# An antibody Fv against a probable ketosteroid isomerase

The target was a probable ketosteroid isomerase from Cyanophyceae: MILKKNMSIETTISEYYNSLAAMNPQGWLDSLAEDAAIYDPVGKPALNPEKDSEKLFTILTKFYSKFEIERESLFIVNHEAAVKWKMTVISKNGKEANAEGITTFKLNEAGKITEVKAYWDENQLKSQLM

The starting Fv, numbered sequentially along each chain: VH: QVQLQQSGAELVKPGASVKLSCKASGYTFDDGPKYWVKQRPGQGLEWIGEIRSDERKNNFNEKFKSKATLTVDKSSSTAYMQLSSLTSEDSAVYYCTRFVFGMYWGQGTLVTVSA VL: DIQMTQSPASLSVSVGETVTITCRASENIYDAVAWYQQKQGKSPQLLVYALFILADGVPSRFSGSGSGTQYSLKINSLQSEDFGSYYCQHVGEDPTTFGGGTKLEIK

Co-folded model of the target and the binder:
Amino acid sequence: MILKKNMSIETTISEYYNSLAAMNPQGWLDSLAEDAAIYDPVGKPALNPEKDSEKLFTILTKFYSKFEIERESLFIVNHEAAVKWKMTVISKNGKEANAEGITTFKLNEAGKITEVKAYWDENQLKSQLM
Amino acid sequence: QVQLQQSGAELVKPGASVKLSCKASGYTFDDGPKYWVKQRPGQGLEWIGEIRSDERKNNFNEKFKSKATLTVDKSSSTAYMQLSSLTSEDSAVYYCTRFVFGMYWGQGTLVTVSA
Amino acid sequence: DIQMTQSPASLSVSVGETVTITCRASENIYDAVAWYQQKQGKSPQLLVYALFILADGVPSRFSGSGSGTQYSLKINSLQSEDFGSYYCQHVGEDPTTFGGGTKLEIK
Repeated sequence: MILKKNMSIETTISEYYNSLAAMNPQGWLDSLAEDAAIYDPVGKPALNPEKDSEKLFTILTKFYSKFEIERESLFIVNHEAAVKWKMTVISKNGKEANAEGITTFKLNEAGKITEVKAYWDENQLKSQLM
Repeated sequence: QVQLQQSGAELVKPGASVKLSCKASGYTFDDGPKYWVKQRPGQGLEWIGEIRSDERKNNFNEKFKSKATLTVDKSSSTAYMQLSSLTSEDSAVYYCTRFVFGMYWGQGTLVTVSA
Repeated sequence: DIQMTQSPASLSVSVGETVTITCRASENIYDAVAWYQQKQGKSPQLLVYALFILADGVPSRFSGSGSGTQYSLKINSLQSEDFGSYYCQHVGEDPTTFGGGTKLEIK
């Protein structure tokens, strides 16, 4: 009998970011609760992962030749986490942009992410790509 | 820079087939997929589909799936589109592009279907 | 399929004016929009992609904006070489589709 391993918060957050980097929509969805709300960045309407995942990954692959996120720090308290990260993108015409931010996560008792809030300045990324 | 050179104008009869070519060249070798776009006279643009040189499935506009056959010759960096069972609705300029959004365009090939 | 509704279909303006061309997507395309200029008898040429990224060699008087289902191309201080047809395109899913076009004519 294989015991179902309860996902640690660190493992779930790693699945979230690794699935983005691998352009793996199913792996990304697997880290998320069915009704998870994703605010990226905070201030924009929430993404619905189930409805919006295909479009998100299509946009990433079609417009960028490189999309990387480096996780610098991870802090976990109870069923919440905060990640400090750096992001590098390269557009299809070779323009490079960098951004950094902090993303917070809330997880349910099943270890699935229920809320993502990404704190970063989208305009500073955009200005580097113009 | 990628350059896309397309084959010359075609005058063909209804019911025939025609094969168009698109050769890629430039400073950087480009094995990436090629895309085809149709423009009828005085009208807008329609995406036909992609041709990939790797193992991944080609994406097609369902409207053109039985009309167009896409192939590629990797050794010459040349993409081909064959249009079959031609009708007057197929009279158009056909463009090839690099990337699904048209960052680089061929000069276009005029196909005229005339009885 | 996602439909792109482009307006206006034609526009008569003078050199020096500011022009805005609009495309409405039938559903959210998450900024996956590109804009093209086409001169009579020529291939289309990319102006802007991914909402706001200027293609190489495109002057800064061109800009893209919008979100959700509403997107615009703006041309500040129109120049004589800017007359021609303009098209939007979504690349949010397959098949990608184009707007119906806007013919920009000298007044």

All structures and binding effects here are model predictions, and experiments might show otherwise.

## The VL loops and CDR-H3

The first design made two replacements in VL, E to Q at position 27 and L to F at position 54. E27 had formed a salt bridge with target K55, and the L54 backbone had hydrogen-bonded to target N93 and K95. The pair was computed to be unfavorable, and the Fv could not be placed reliably. Losing the charge may have mattered, though the added bulk at 54 could also have been responsible.

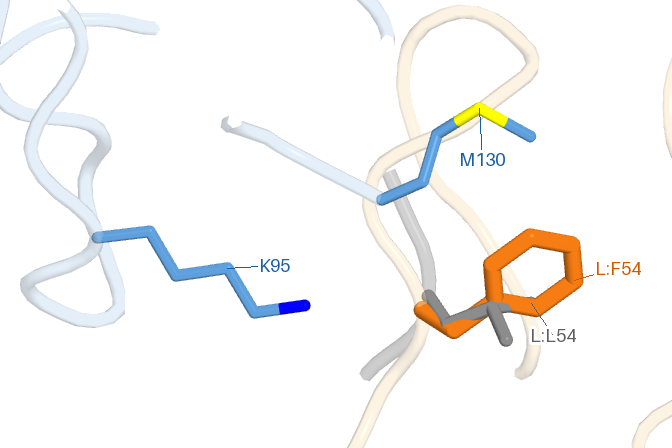
VL L54F laid onto the parent's pose near target K95 and M130, with the old side chain gray, the new one orange and target residues blue. Throughout, dashed lines are the polar contacts of just the one model drawn; the text follows the consensus of the predictions, so the two can differ.

Next came F to L at VH position 101, in CDR-H3, where the ring had rested against target F63 and K92. This was expected to hurt. No dependable pose emerged, perhaps because leucine cannot match the flat surface that phenylalanine offers another aromatic ring.

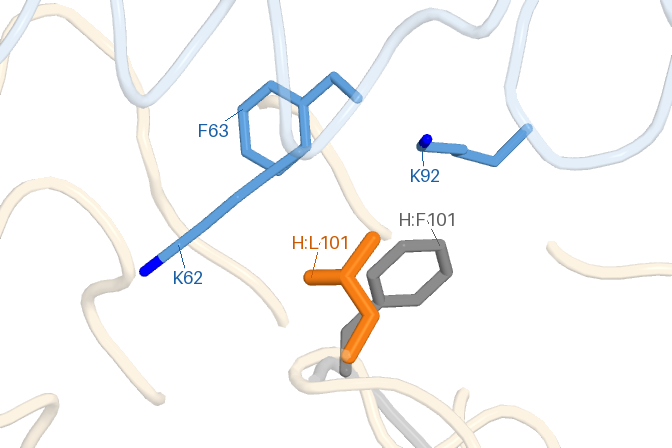
VH F101L beside target K62, F63 and K92.

The same contacts were at stake with F to R at VH position 101. The computed effect was strongly unfavorable, and the binding mode was again uncertain. Arginine both removed the ring and brought a positive charge toward a lysine-rich patch, which probably explains the larger penalty.

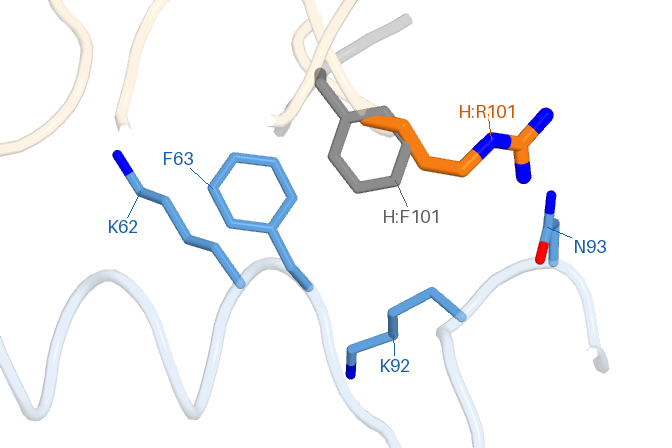
VH F101R with target K62, F63, K92 and N93.

## The VL framework at the target's N93 loop

In VL, Y to L at position 49 was combined with D to Y at position 56. Y49, a framework residue, had lain against target F63 and N93 and hydrogen-bonded to S91 and N93, including the N93 backbone. D56 had made another hydrogen bond to N93. Together the replacements were expected to hurt badly, and they left no trustworthy pose. Both removed polar partners of the same asparagine, so I suspect its hydrogen-bond network was undone.

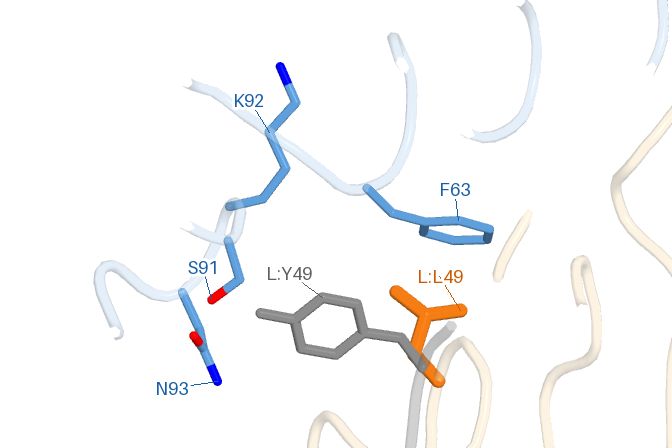
VL Y49L among target F63, S91, K92 and N93.

Another design paired Y to I at VL position 49 with G to N at VL position 92, where glycine had only grazed target K55 and T58. It was computed to be unfavorable, with no clear docking arrangement. Isoleucine cannot reproduce tyrosine's side-chain hydrogen bonds, although the new asparagine may have shared the blame.

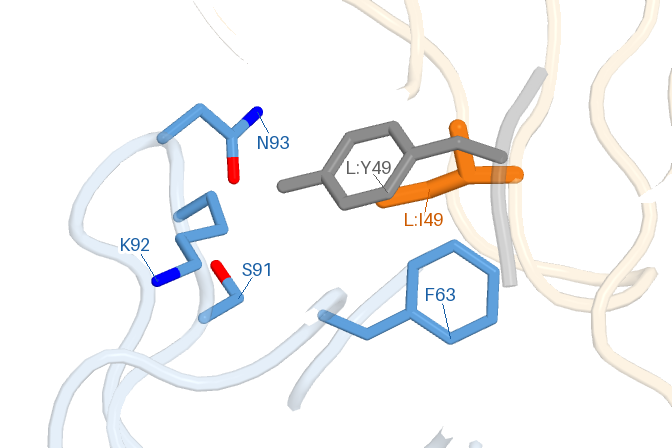
VL Y49I laid onto the parent's pose, with target F63, S91, K92 and N93.

## The VL loops along the target helices

In CDR-L1, Y to F at VL position 30 removed a hydroxyl from a residue that had contacted target L47, D52 and K55 and hydrogen-bonded to D52. The replacement was expected to help, and this design became the parent. F30 kept all three packing partners without the hydrogen bond, while VL V91 lost its packing and backbone hydrogen bond with target K62. The ring seems to have been the useful part, and the hydroxyl may not have repaid the cost of shedding water.

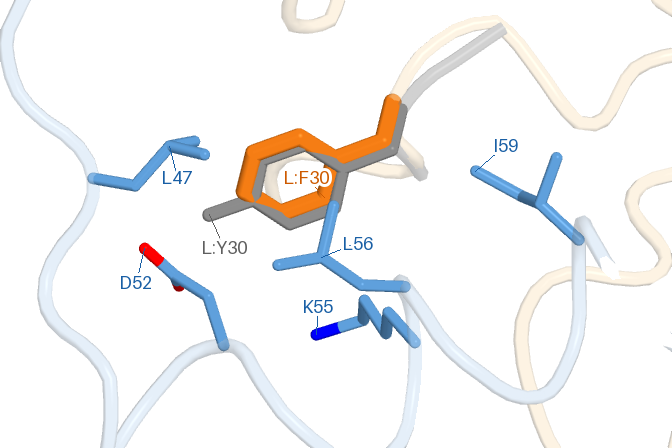
VL Y30F with target L47, D52, K55, L56 and I59.

On this parent, I to M was tried at VL position 53, a CDR-L2 residue that had leaned on target L129. It was computed to be highly unfavorable, and the complex had no reliable pose. A flexible methionine may have filled the space less well than the rigid, branched isoleucine.

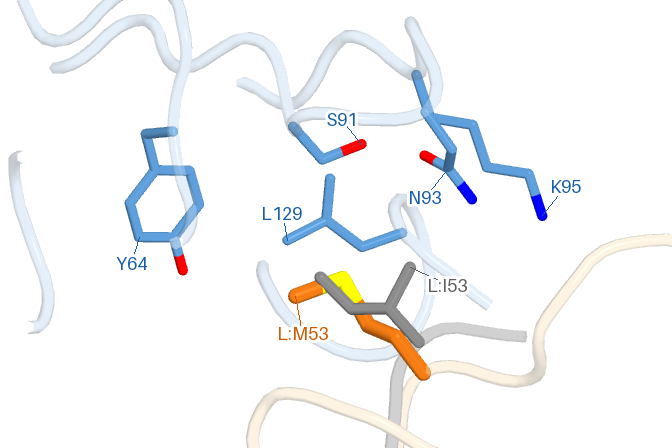
VL I53M near target Y64, S91, N93, K95 and L129.

D to S at VL position 94 altered the CDR-L3 residue that had made a salt bridge with target K62. A large unfavorable effect was computed, and the Fv's placement became uncertain. Serine is shorter and uncharged, so the likely cause was the loss of that ion pair.

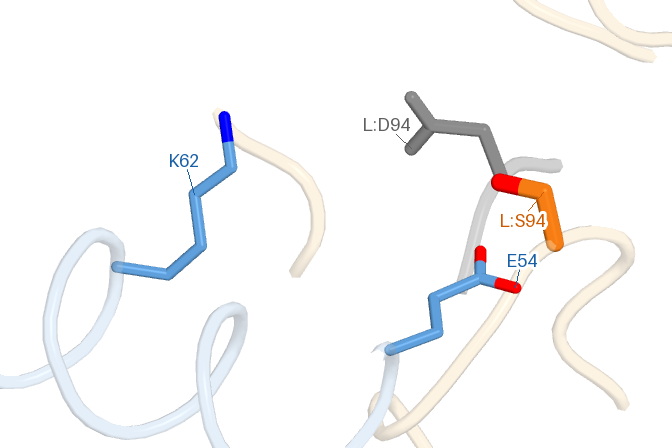
VL D94S with target E54 and K62.

Two more replacements in CDR-L3 came together, V to S at VL position 91 and G to I at VL position 92. V91 had touched target F63, whereas G92 had just brushed K55 and T58. The combination was computed to be favorable and was carried forward. VL S91 gave up the F63 contact but recovered the backbone hydrogen bond to target K62, and I92 settled against target K55 and I59. Elsewhere, VL F30 lost touch with target L47. Isoleucine plausibly covered hydrophobic helix surface that glycine had left open, while serine may have let the loop adjust, but neither was tested alone.

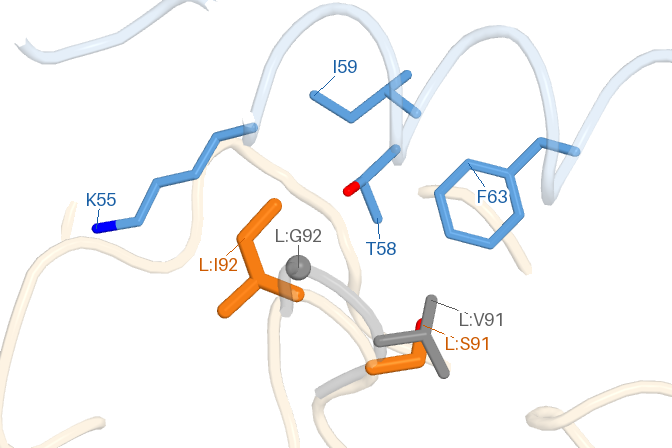
VL V91S and G92I with target K55, T58, I59 and F63.

## The target's N93 loop and CDR-H3

The following design combined Y to R at VL position 49 with L to F at VL position 54. In this parent, Y49 had packed against target F63, K92 and N93, with hydrogen bonds to S91, N93 and the backbone of K92 and N93. L54 had kept its backbone bonds to target N93 and K95 and also touched M130. The pair was expected to hurt. R49 found no stable partner, and F54 merely skimmed M130. Contacts shifted elsewhere too, with VH M103 leaving target K92 and N93 and VH F101 reaching N93. The two replacements apparently loosened the hold on this loop.

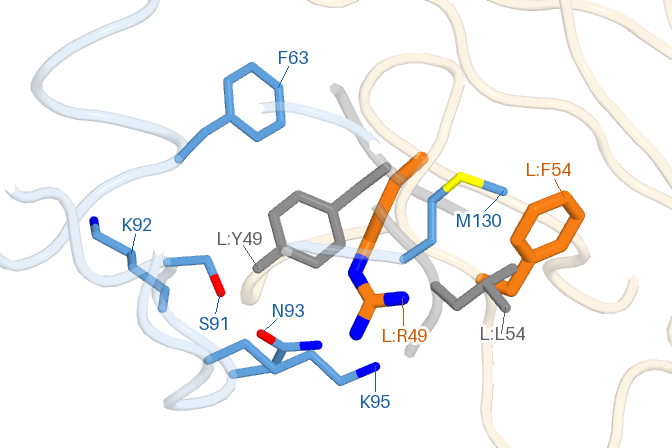
VL Y49R and L54F with target F63, S91, K92, N93, K95 and M130.

V to G at VH position 100 took away a side chain that had pressed against target K62. The model expected this to help, and the design became the new parent. Glycine made only glancing contact with K62, so the contacts do not explain the gain. It may have relieved crowding or allowed CDR-H3 a more comfortable backbone conformation.

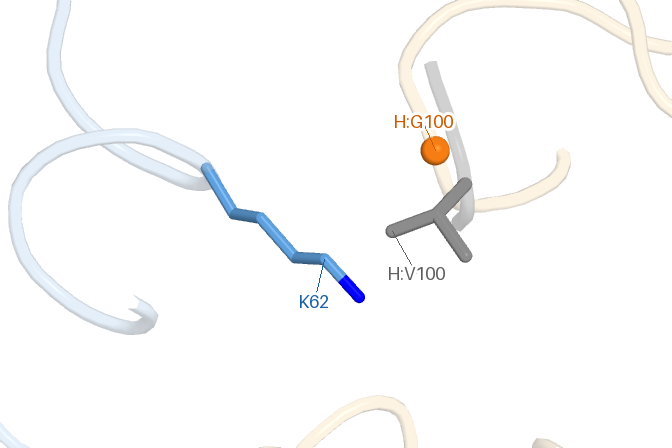
VH V100G beside target K62.

Next door, F to Y at VH position 101 added a hydroxyl to a ring whose partner in this parent was target F63. The result was computed to be unfavorable. Yet Y101 contacted target K62, F63 and K92 and hydrogen-bonded to the K62 backbone, while VH M103 lost its contact with K92. Accommodating the hydroxyl may have cost more than the bond returned. With the leucine and arginine results, this suggested a preference for a plain aromatic ring.

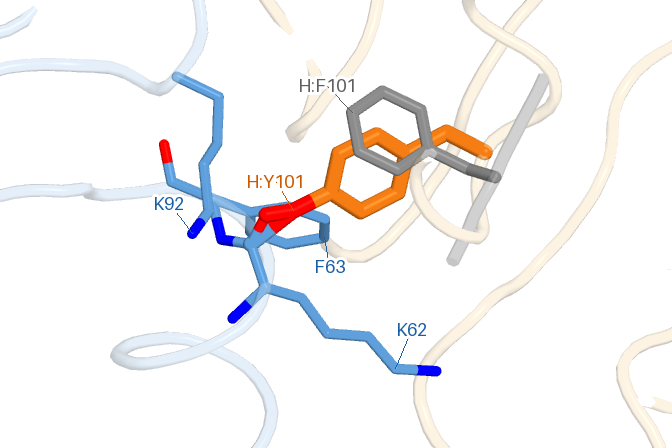
VH F101Y with target K62, F63 and K92.

## CDR-L2 and the target's C-terminal helix

L to G at VL position 51 removed a side chain that had scarcely reached target K126. The computed effect was neutral, and the parent was retained. G51 made no lasting contact, while VL D31 gained a salt bridge to target K126 and VL D56 packed against target N93. Either the leucine contributed little or these contacts offset its loss.

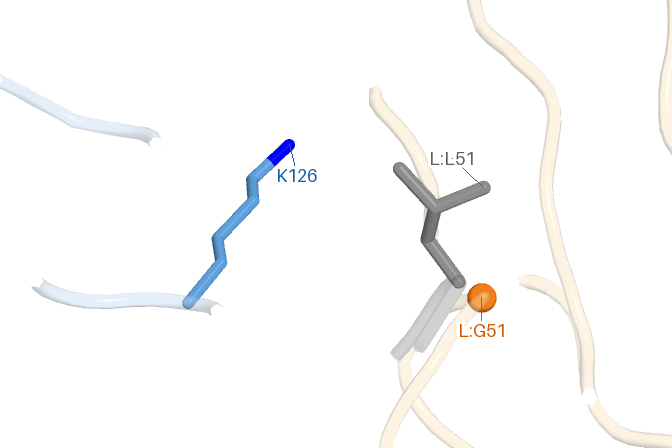
VL L51G near target K126.

I to M at VL position 53 was then tried on the current parent, where isoleucine had nestled against target Y64, S91 and L129. It was expected to hurt here too, though less severely. Methionine kept the same neighbors and VL F52 gained contact with target M130, but VL L54 lost its backbone hydrogen bond to target K95. Both results are consistent with isoleucine's shape helping to hold CDR-L2 in position.

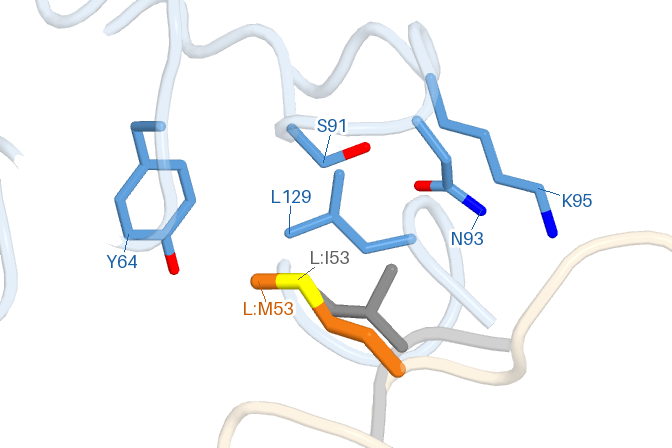
VL I53M in the later parent, with target Y64, S91, N93, K95 and L129.

## What the target wants from a binder

The best design carried VH V100G and VL Y30F, V91S and G92I. It was computed to be far more favorable than the start, with a confidently predicted interface.

Its sequence: VH: QVQLQQSGAELVKPGASVKLSCKASGYTFDDGPKYWVKQRPGQGLEWIGEIRSDERKNNFNEKFKSKATLTVDKSSSTAYMQLSSLTSEDSAVYYCTRFGFGMYWGQGTLVTVSA VL: DIQMTQSPASLSVSVGETVTITCRASENIFDAVAWYQQKQGKSPQLLVYALFILADGVPSRFSGSGSGTQYSLKINSLQSEDFGSYYCQHSIEDPTTFGGGTKLEIK

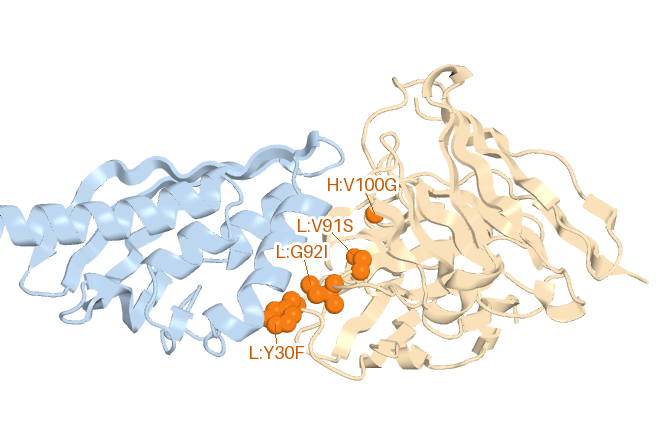
The final complex, with the target pale blue, the binder pale orange and side chains that differ from the start as orange spheres.

The predictions favored phenylalanine at VH 101 against target F63, phenylalanine at VL 30 against target D52 and K55, and isoleucine at VL 53 against target L129. Around target K62 they favored glycine at VH 100 and an acidic residue at VL 94, although that salt bridge was not evident in the final model. Serine at VL 91 and isoleucine at VL 92 were favored as a pair along the same helix.

They also supported keeping VL Y49, L54 and D56 at the target's N93 loop and VL E27 opposite target K55, though these were only ever replaced in combinations. The changes they disfavored included non-aromatic residues at VL 49, methionine at VL 53, and leucine, arginine or tyrosine at VH 101. At both VL 30 and VH 101, a bare ring was predicted to serve better than one with an extra hydrogen bond.